# Redesigning a minibinder against the protease Prp

The binder covers a mostly helical surface of the ribosomal processing cysteine protease Prp, from the Terrabacteria group. Two stretches of the target form this surface, mixing aliphatic side chains with small polar ones and a few charges. The 91-residue minibinder lays its helices 3 and 4 across it.

Target sequence: MIKVRVTKENDLVLGVKLLGHAMYANRGKDIVCSAASSIVTTTINGILSLNEEGLSYEVTKDGLTISNISSDLTIQKLINNMISLLKELEESYPANVEVK

Starting binder: ARSYLKILEKFVKLMLQNKSEKKALKAFKKLLKKNGVSAEYIKAFGFPAKAVLKFFETVSDNLSPEKSKKIKINLANFLIAHLEKILEDEA

Backbone model:
Amino acid sequence: MIKVRVTKENDLVLGVKLLGHAMYANRGKDIVCSAASSIVTTTINGILSLNEEGLSYEVTKDGLTISNISSDLTIQKLINNMISLLKELEESYPANVEVK
Amino acid sequence: ARSYLKILEKFVKLMLQNKSEKKALKAFKKLLKKNGVSAEYIKAFGFPAKAVLKFFETVSDNLSPEKSKKIKINLANFLIAHLEKILEDEA
Repeated sequence: MIKVRVTKENDLVLGVKLLGHAMYANRGKDIVCSAASSIVTTTINGILSLNEEGLSYEVTKDGLTISNISSDLTIQKLINNMISLLKELEESYPANVEVK
Repeated sequence: ARSYLKILEKFVKLMLQNKSEKKALKAFKKLLKKNGVSAEYIKAFGFPAKAVLKFFETVSDNLSPEKSKKIKINLANFLIAHLEKILEDEA
């Protein structure tokens, strides 16, 4: 199961954590994990293309952490879009994805 | 023996040309189906495709056309490389 945790303060997304085998876990056997990874890495790459200081991220064996997310309205809109798509993925695969 | 590169090149063109998220996504799924991608993978990869299309819309609404085009191309190329790797592992 992929667990997504969102940290917010004053309507701003401060951080997003993905836990489980989300980023580099069991490839090829878990298309849901691959889809979640694709949503997140695409969003990270896109935001950093806009502003190389738009967020920070760290990949560990346990998952991925996104931090230092810019308060810029465009970047916030993109990170919220990522969260919304992860929630849509949860709706389609509730046994595999949990978004809180 | 297969040409995922052709599929992905066509997808990039659709993403750069399309004004409608629905049309672009539908065309992408049709292209994958036509090239033998399983229904299970087509459903799952609809989500990253939606992420890219929504990103394109957001960037177009908030940046100059020249800046938007540059970022869209960079992201499209990244997605192509990422999906190609995943589809290779499936095959």

Nothing here has been measured: the structures and all effects on binding are a model's predictions. Each design is made from and compared with the best one so far, called the parent. Replacements are always in the binder.

## Design 1: F45L

F45, on helix 3, has no consistent contact with the target. Its replacement by leucine is predicted to be beneficial.

L45 reaches target I31, and binder P48 gains contact with target I39. The smaller side chain may let this part of the helix settle closer. F45L is carried forward.

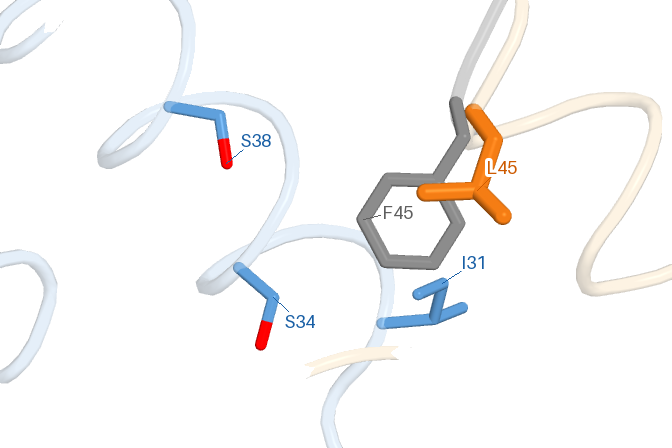
F45L near target I31, S34 and S38, with the old side chain in gray, the new one in orange and target residues in blue. The close-ups each come from a single predicted structure, whose polar contacts are dashed; only those that persist from model to model count as bonds in the text.

## Design 2: K43I, I71L, L83Q

K43 on helix 3 lies against target Y93. On helix 4, I71 meets target L50, and L83 grazes target S38. Together the replacements are predicted to be very harmful.

The binder can no longer be placed with confidence, so there are no new contacts to read. Glutamine at 83 might disturb the binder's own hydrophobic packing, but no replacement can be singled out. The parent stays.

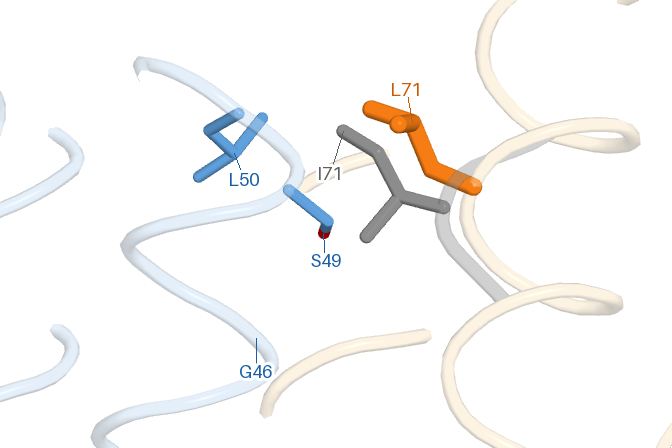
I71L beside target G46, S49 and L50.

## Design 3: L75I, D89M

On helix 4, L75 rests on target T42, while D89 only brushes target N26 and G28. With both replaced, the modelled interaction gets stronger.

I75 meets target N45 and G46, and M89 lightly contacts target G28 and S34. Binder A51 and K54 gain target L85, and binder N62 hydrogen bonds to target K77. Binder L45 loses target I31, and binder H82 loses its hydrogen bond to target S38. Such scattered changes suggest that the whole binder shifts a little. Both replacements are kept.

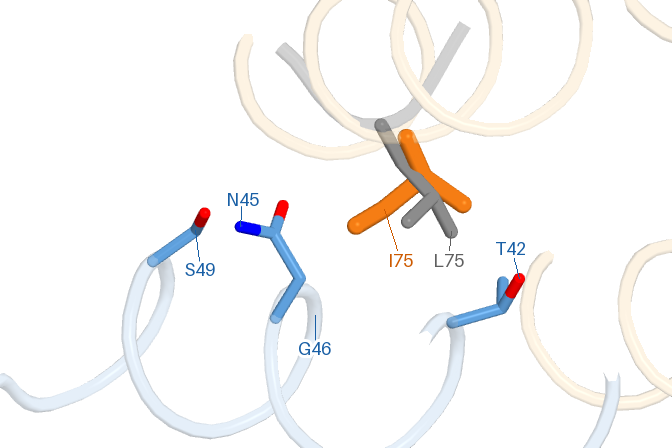
L75I among target T42, N45, G46 and S49.

## Design 4: A44I, I75V

A44 on helix 3 touches target I31, and I75 sits against target N45 and G46. Enlarging the first and trimming the second is expected to help.

I44 spans target I31, V32 and Y93, and binder M89 also reaches I31. V75 only skims target T42 and G46, and binder N62 loses its bond to target K77. Better filling of the hydrophobic patch around target I31 is a plausible reason, though A44I is not tested alone. This becomes the parent.

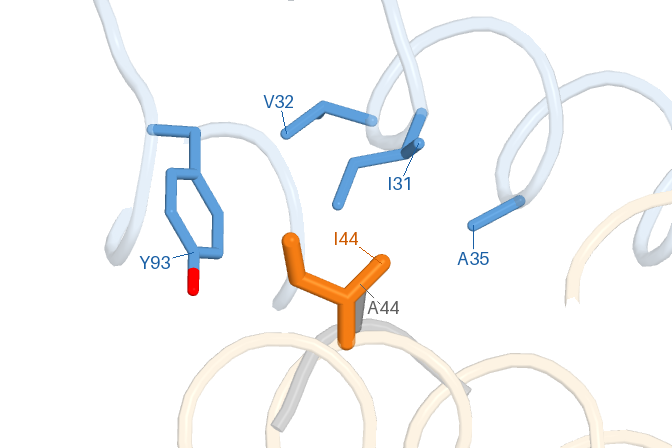
A44I with target I31, V32, A35 and Y93.

## Design 5: V52A, T58D, F78W

On helix 3, V52 grazes target T42, while T58 contacts target K77 and L78 and hydrogen bonds to target N81. F78 on helix 4 covers target N45. The combination is predicted to be strongly deleterious.

D58 keeps the threonine's contacts and adds a salt bridge to target K77, and A52 and W78 keep the same partners. However, binder F47, A51 and V59 lose target S92, L85 and L78, respectively. Partly burying a carboxylate may cost more than the salt bridge returns, although either of the other replacements could be responsible. None is kept.

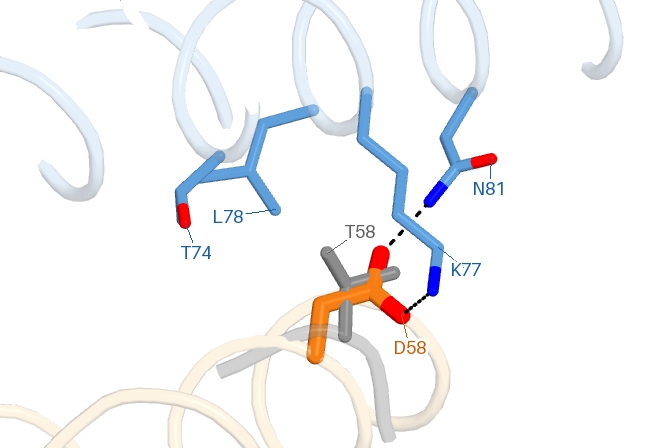
T58D near target T74, K77, L78 and N81.

## Design 6: F55Y, H82F

F55 on helix 3 sits against target G46 and L78. H82 on helix 4 touches and hydrogen bonds to target S38 and T41. The modelled interaction gets much weaker.

Y55 adds a hydrogen bond to the backbone of target G46 and a contact with target L50. F82 still touches target S38 but cannot form the histidine's hydrogen bonds, which may leave the target's hydroxyls poorly satisfied. Binder F47 also loses target S92 and Y93, and binder P48 loses target A35. The parent is unchanged.

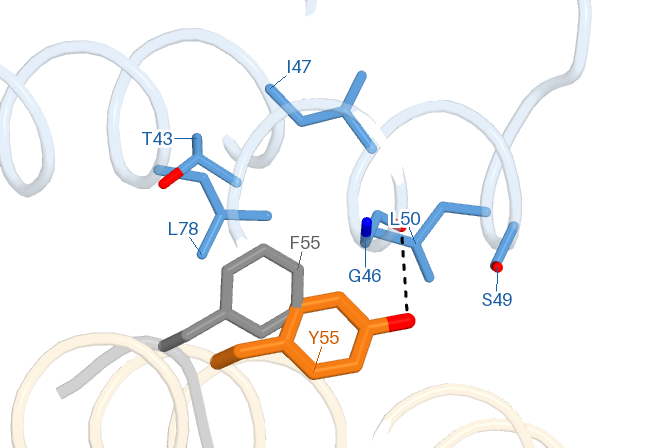
F55Y with target G46, L50 and L78 and their neighbours.

## Design 7: F55Y

Here F55, which contacts target G46 and L78, is the only residue replaced. The added hydroxyl is expected to hurt.

Y55 again bonds to target G46 and reaches target L50, with the same losses at binder F47 and P48. Making room for the hydroxyl probably displaces helix 3, so a new hydrogen bond need not be a net gain. The penalty is smaller than in design 6, suggesting that H82F does additional harm there. F55 stays.

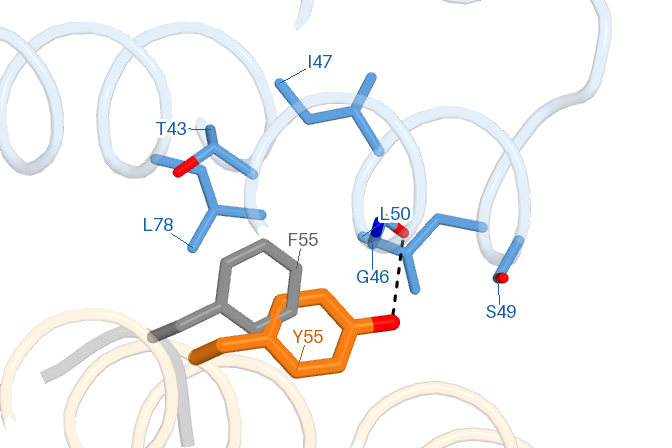
F55Y among target T43, G46, I47, S49, L50 and L78.

## Design 8: F47R, P48M

On helix 3, F47 lies across target E88, L89, S92 and Y93, and P48 fits against target A35 and S38. Replacing both is predicted to be very harmful.

R47 forms a salt bridge with target E88, hydrogen bonds to S92 and keeps L89, but leaves Y93. M48 retains the proline's partners. Binder E40, K43 and I44 lose target I31, Y93 and V32, respectively. The polar bonds may not make up for the lost ring, or methionine may crowd the site. Neither replacement is kept.

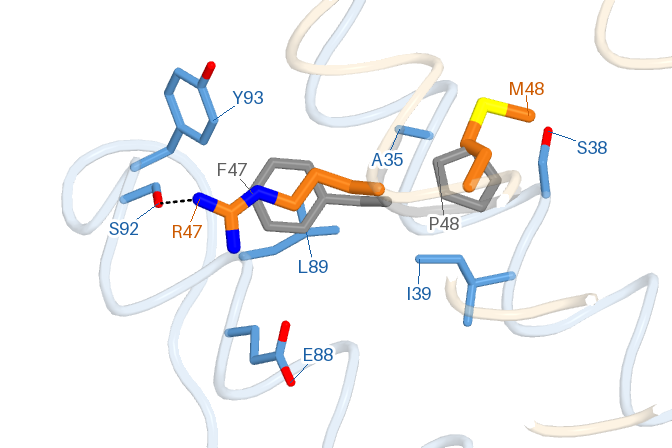
F47R and P48M facing target A35, S38, E88, L89, S92 and Y93.

## Design 9: A51S, K54Q, T58I

Along helix 3, A51 touches target I39 and L85, and K54 also meets L85. T58 contacts target K77 and L78 and hydrogen bonds to target N81. This set is predicted to be beneficial.

S51 keeps the alanine's contacts and adds a backbone hydrogen bond to target N81, while Q54 only brushes target N81 and L85. I58 lies against target K77, L78 and N81, and binder N62 regains its bond to K77. Read alongside design 5, this suggests that position 58 suits a hydrophobic side chain, though neither design isolates it. All three replacements enter the parent.

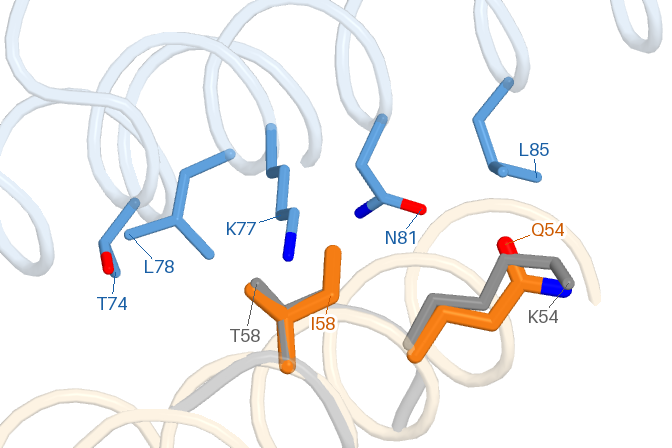
T58I and K54Q along target T74, K77, L78, N81 and L85.

## Design 10: F55T, N62F, F78H

In this parent, F55 contacts target T43, G46 and L78. N62, at the end of helix 3, touches target T74 and bonds to target K77, and F78 covers target N45. The net effect is predicted to be neutral.

T55 keeps only target L78, but F62 spreads over target L73, T74 and K77, and H78 meets target T42 and N45. Gains at these sites may offset the loss at 55, so the ring there is not shown to be dispensable. The parent stays.

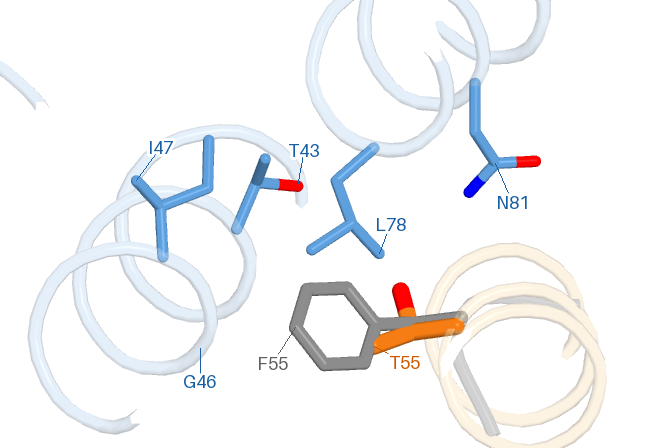
F55T near target T43, G46 and L78.

## Design 11: Y41F, I71V

Y41 on helix 3 touches target I31, and I71 touches target S49 and L50. Trimming both is predicted to be harmless, with no gain.

F41 still meets target I31, suggesting that the ring supplies this contact, and V71 keeps only target L50. Binder E40 loses target I31 and binder H82 loses its bond to target S38, at no evident cost. The replacements are not carried forward.

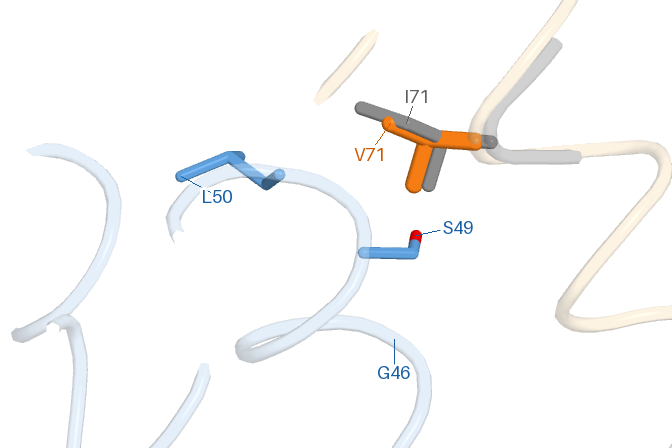
I71V beside target G46, S49 and L50.

## Design 12: E9L, I71V

E9 on helix 1 has no lasting target contact, while I71 lies against target S49 and L50. The modelled interaction stays about the same.

L9 likewise finds no steady partner, and V71 again holds target L50. As in design 11, the extra methyl group of I71 appears to matter little. The parent is retained.

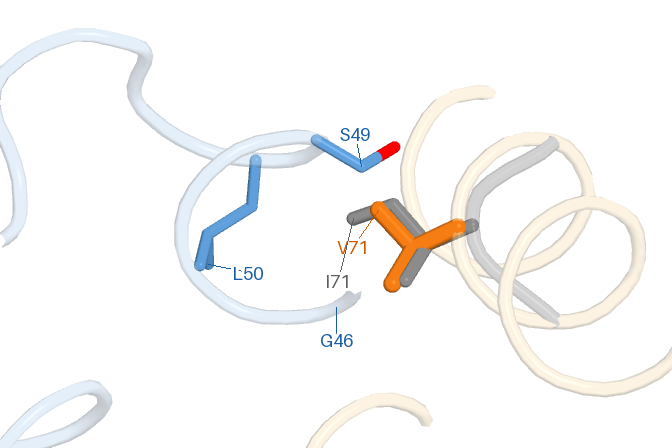
I71V with target S49, L50 and nearby G46.

## Design 13: E40W, K50R

On helix 3, E40 touches target I31, while K50 lies along target L85 and forms a salt bridge with target E88. The pair is expected neither to help nor to hurt.

W40 and R50 reproduce those contacts, although binder K43 loses target Y93 and binder F47 loses target S92. Arginine probably does the lysine's job, and the large tryptophan finds no further partner. Neither is adopted.

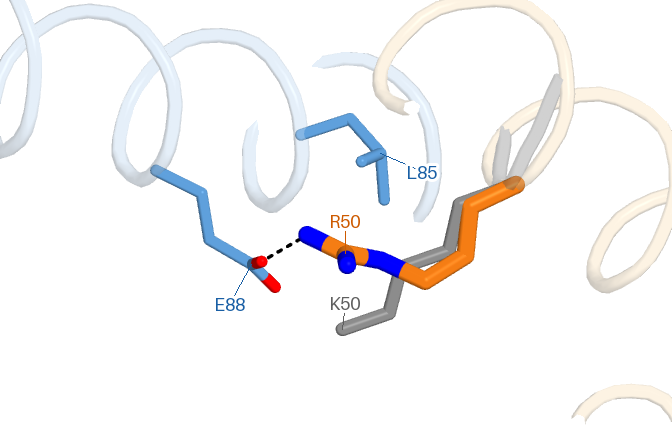
K50R opposite target L85 and E88.

## Design 14: F47Y, I86M

F47 covers target E88, L89, S92 and Y93, and I86 on helix 4 rests on target S34. These replacements are predicted to be neutral.

Y47 keeps target E88 and L89 and hydrogen bonds to S92, but loses Y93. M86 extends over target I31, S34 and A35, while binder E40 loses I31. Retaining a ring at 47 and hydrophobic bulk at 86 may explain the even trade. The parent stays.

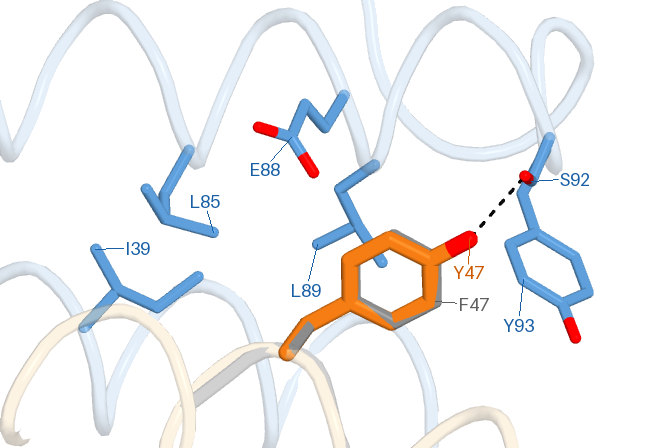
F47Y among target E88, L89, S92 and Y93.

## Design 15: V75A, I86A

V75 lightly contacts target T42 and G46, and I86 sits on target S34. With alanine at both positions, the modelled interaction gets weaker.

A75 just grazes target T42, as A86 does target I31 and S34. Other contacts rearrange: binder F78 gains target T42, for example, while binder F47 loses target Y93. The short side chains probably leave helix 4 less snugly seated, though their shares cannot be separated. Both are dropped.

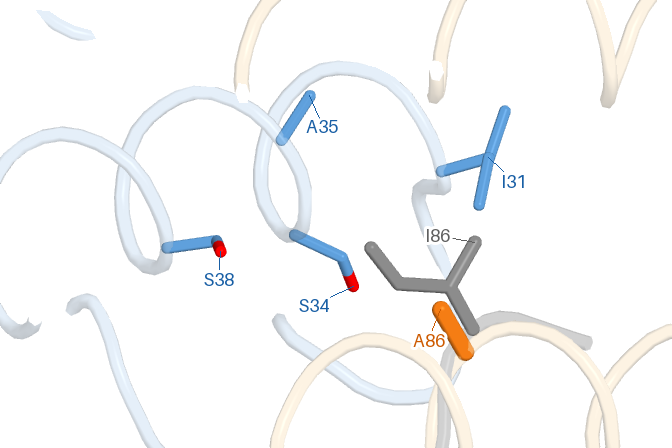
I86A near target I31, S34, A35 and S38.

## Design 16: P48I, M89A

P48 fits against target A35 and S38, and M89 reaches target I31. This pair is predicted to be deleterious.

I48 keeps the proline's partners, whereas A89 leaves target I31 and only skims target G28. Binder V52 and L79 lose target T42, while binder F78 gains target T41 and T42. Extra bulk at 48 may shift the helices, which would also fit design 8, but losing the methionine could matter as much. Neither replacement is kept.

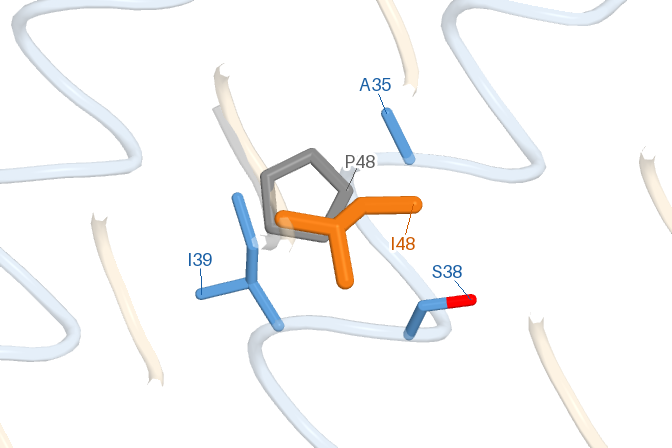
P48I facing target A35, S38 and I39.

## The final design: A44I, F45L, A51S, K54Q, T58I, L75V, D89M

Design 9 is the best overall, accumulating the changes from designs 1, 3, 4 and 9. Its modelled interaction is much stronger than that of the starting binder, and its interface is predicted with confidence.

Final sequence: ARSYLKILEKFVKLMLQNKSEKKALKAFKKLLKKNGVSAEYIKILGFPAKSVLQFFEIVSDNLSPEKSKKIKINVANFLIAHLEKILEMEA

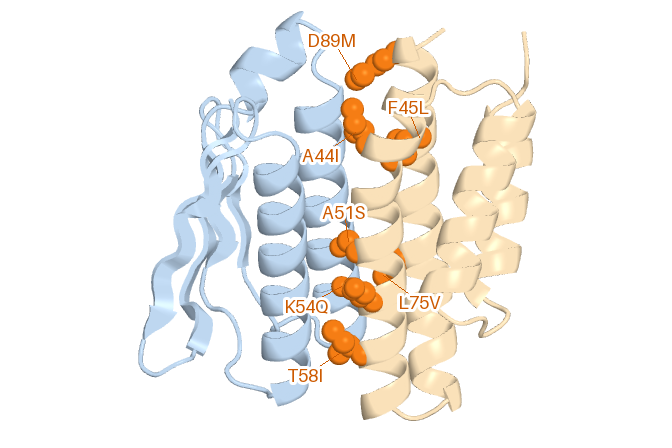
The final complex, with the target in pale blue, the binder in pale orange and side chains that differ from the start as orange spheres.

## What this target wants from a binder

The predictions favor close, largely hydrophobic packing along helix 3, although most of the evidence comes from combined replacements. Isoleucine at binder position 44 covers target I31, V32 and Y93, and leucine is preferred to phenylalanine at 45. An aromatic ring at 47 suits the surface around target L89, and compact proline at 48 suits target A35 and S38. Lysine or arginine at 50 pairs with target E88. Phenylalanine at 55 and isoleucine at 58 both meet target L78.

On helix 4, the predictions favor histidine at 82, facing the hydroxyls of target S38 and T41. They also favor nonpolar side chains larger than alanine at 75, 86 and 89. Binder positions 40, 41 and 71 appear to tolerate some variation.

The predictions argue against tyrosine at 55 and phenylalanine at 82 and, less certainly, against arginine at 47, aspartate at 58 or more bulk at 48. On this surface, a new hydrogen bond or salt bridge is not expected to pay for disturbed packing around it.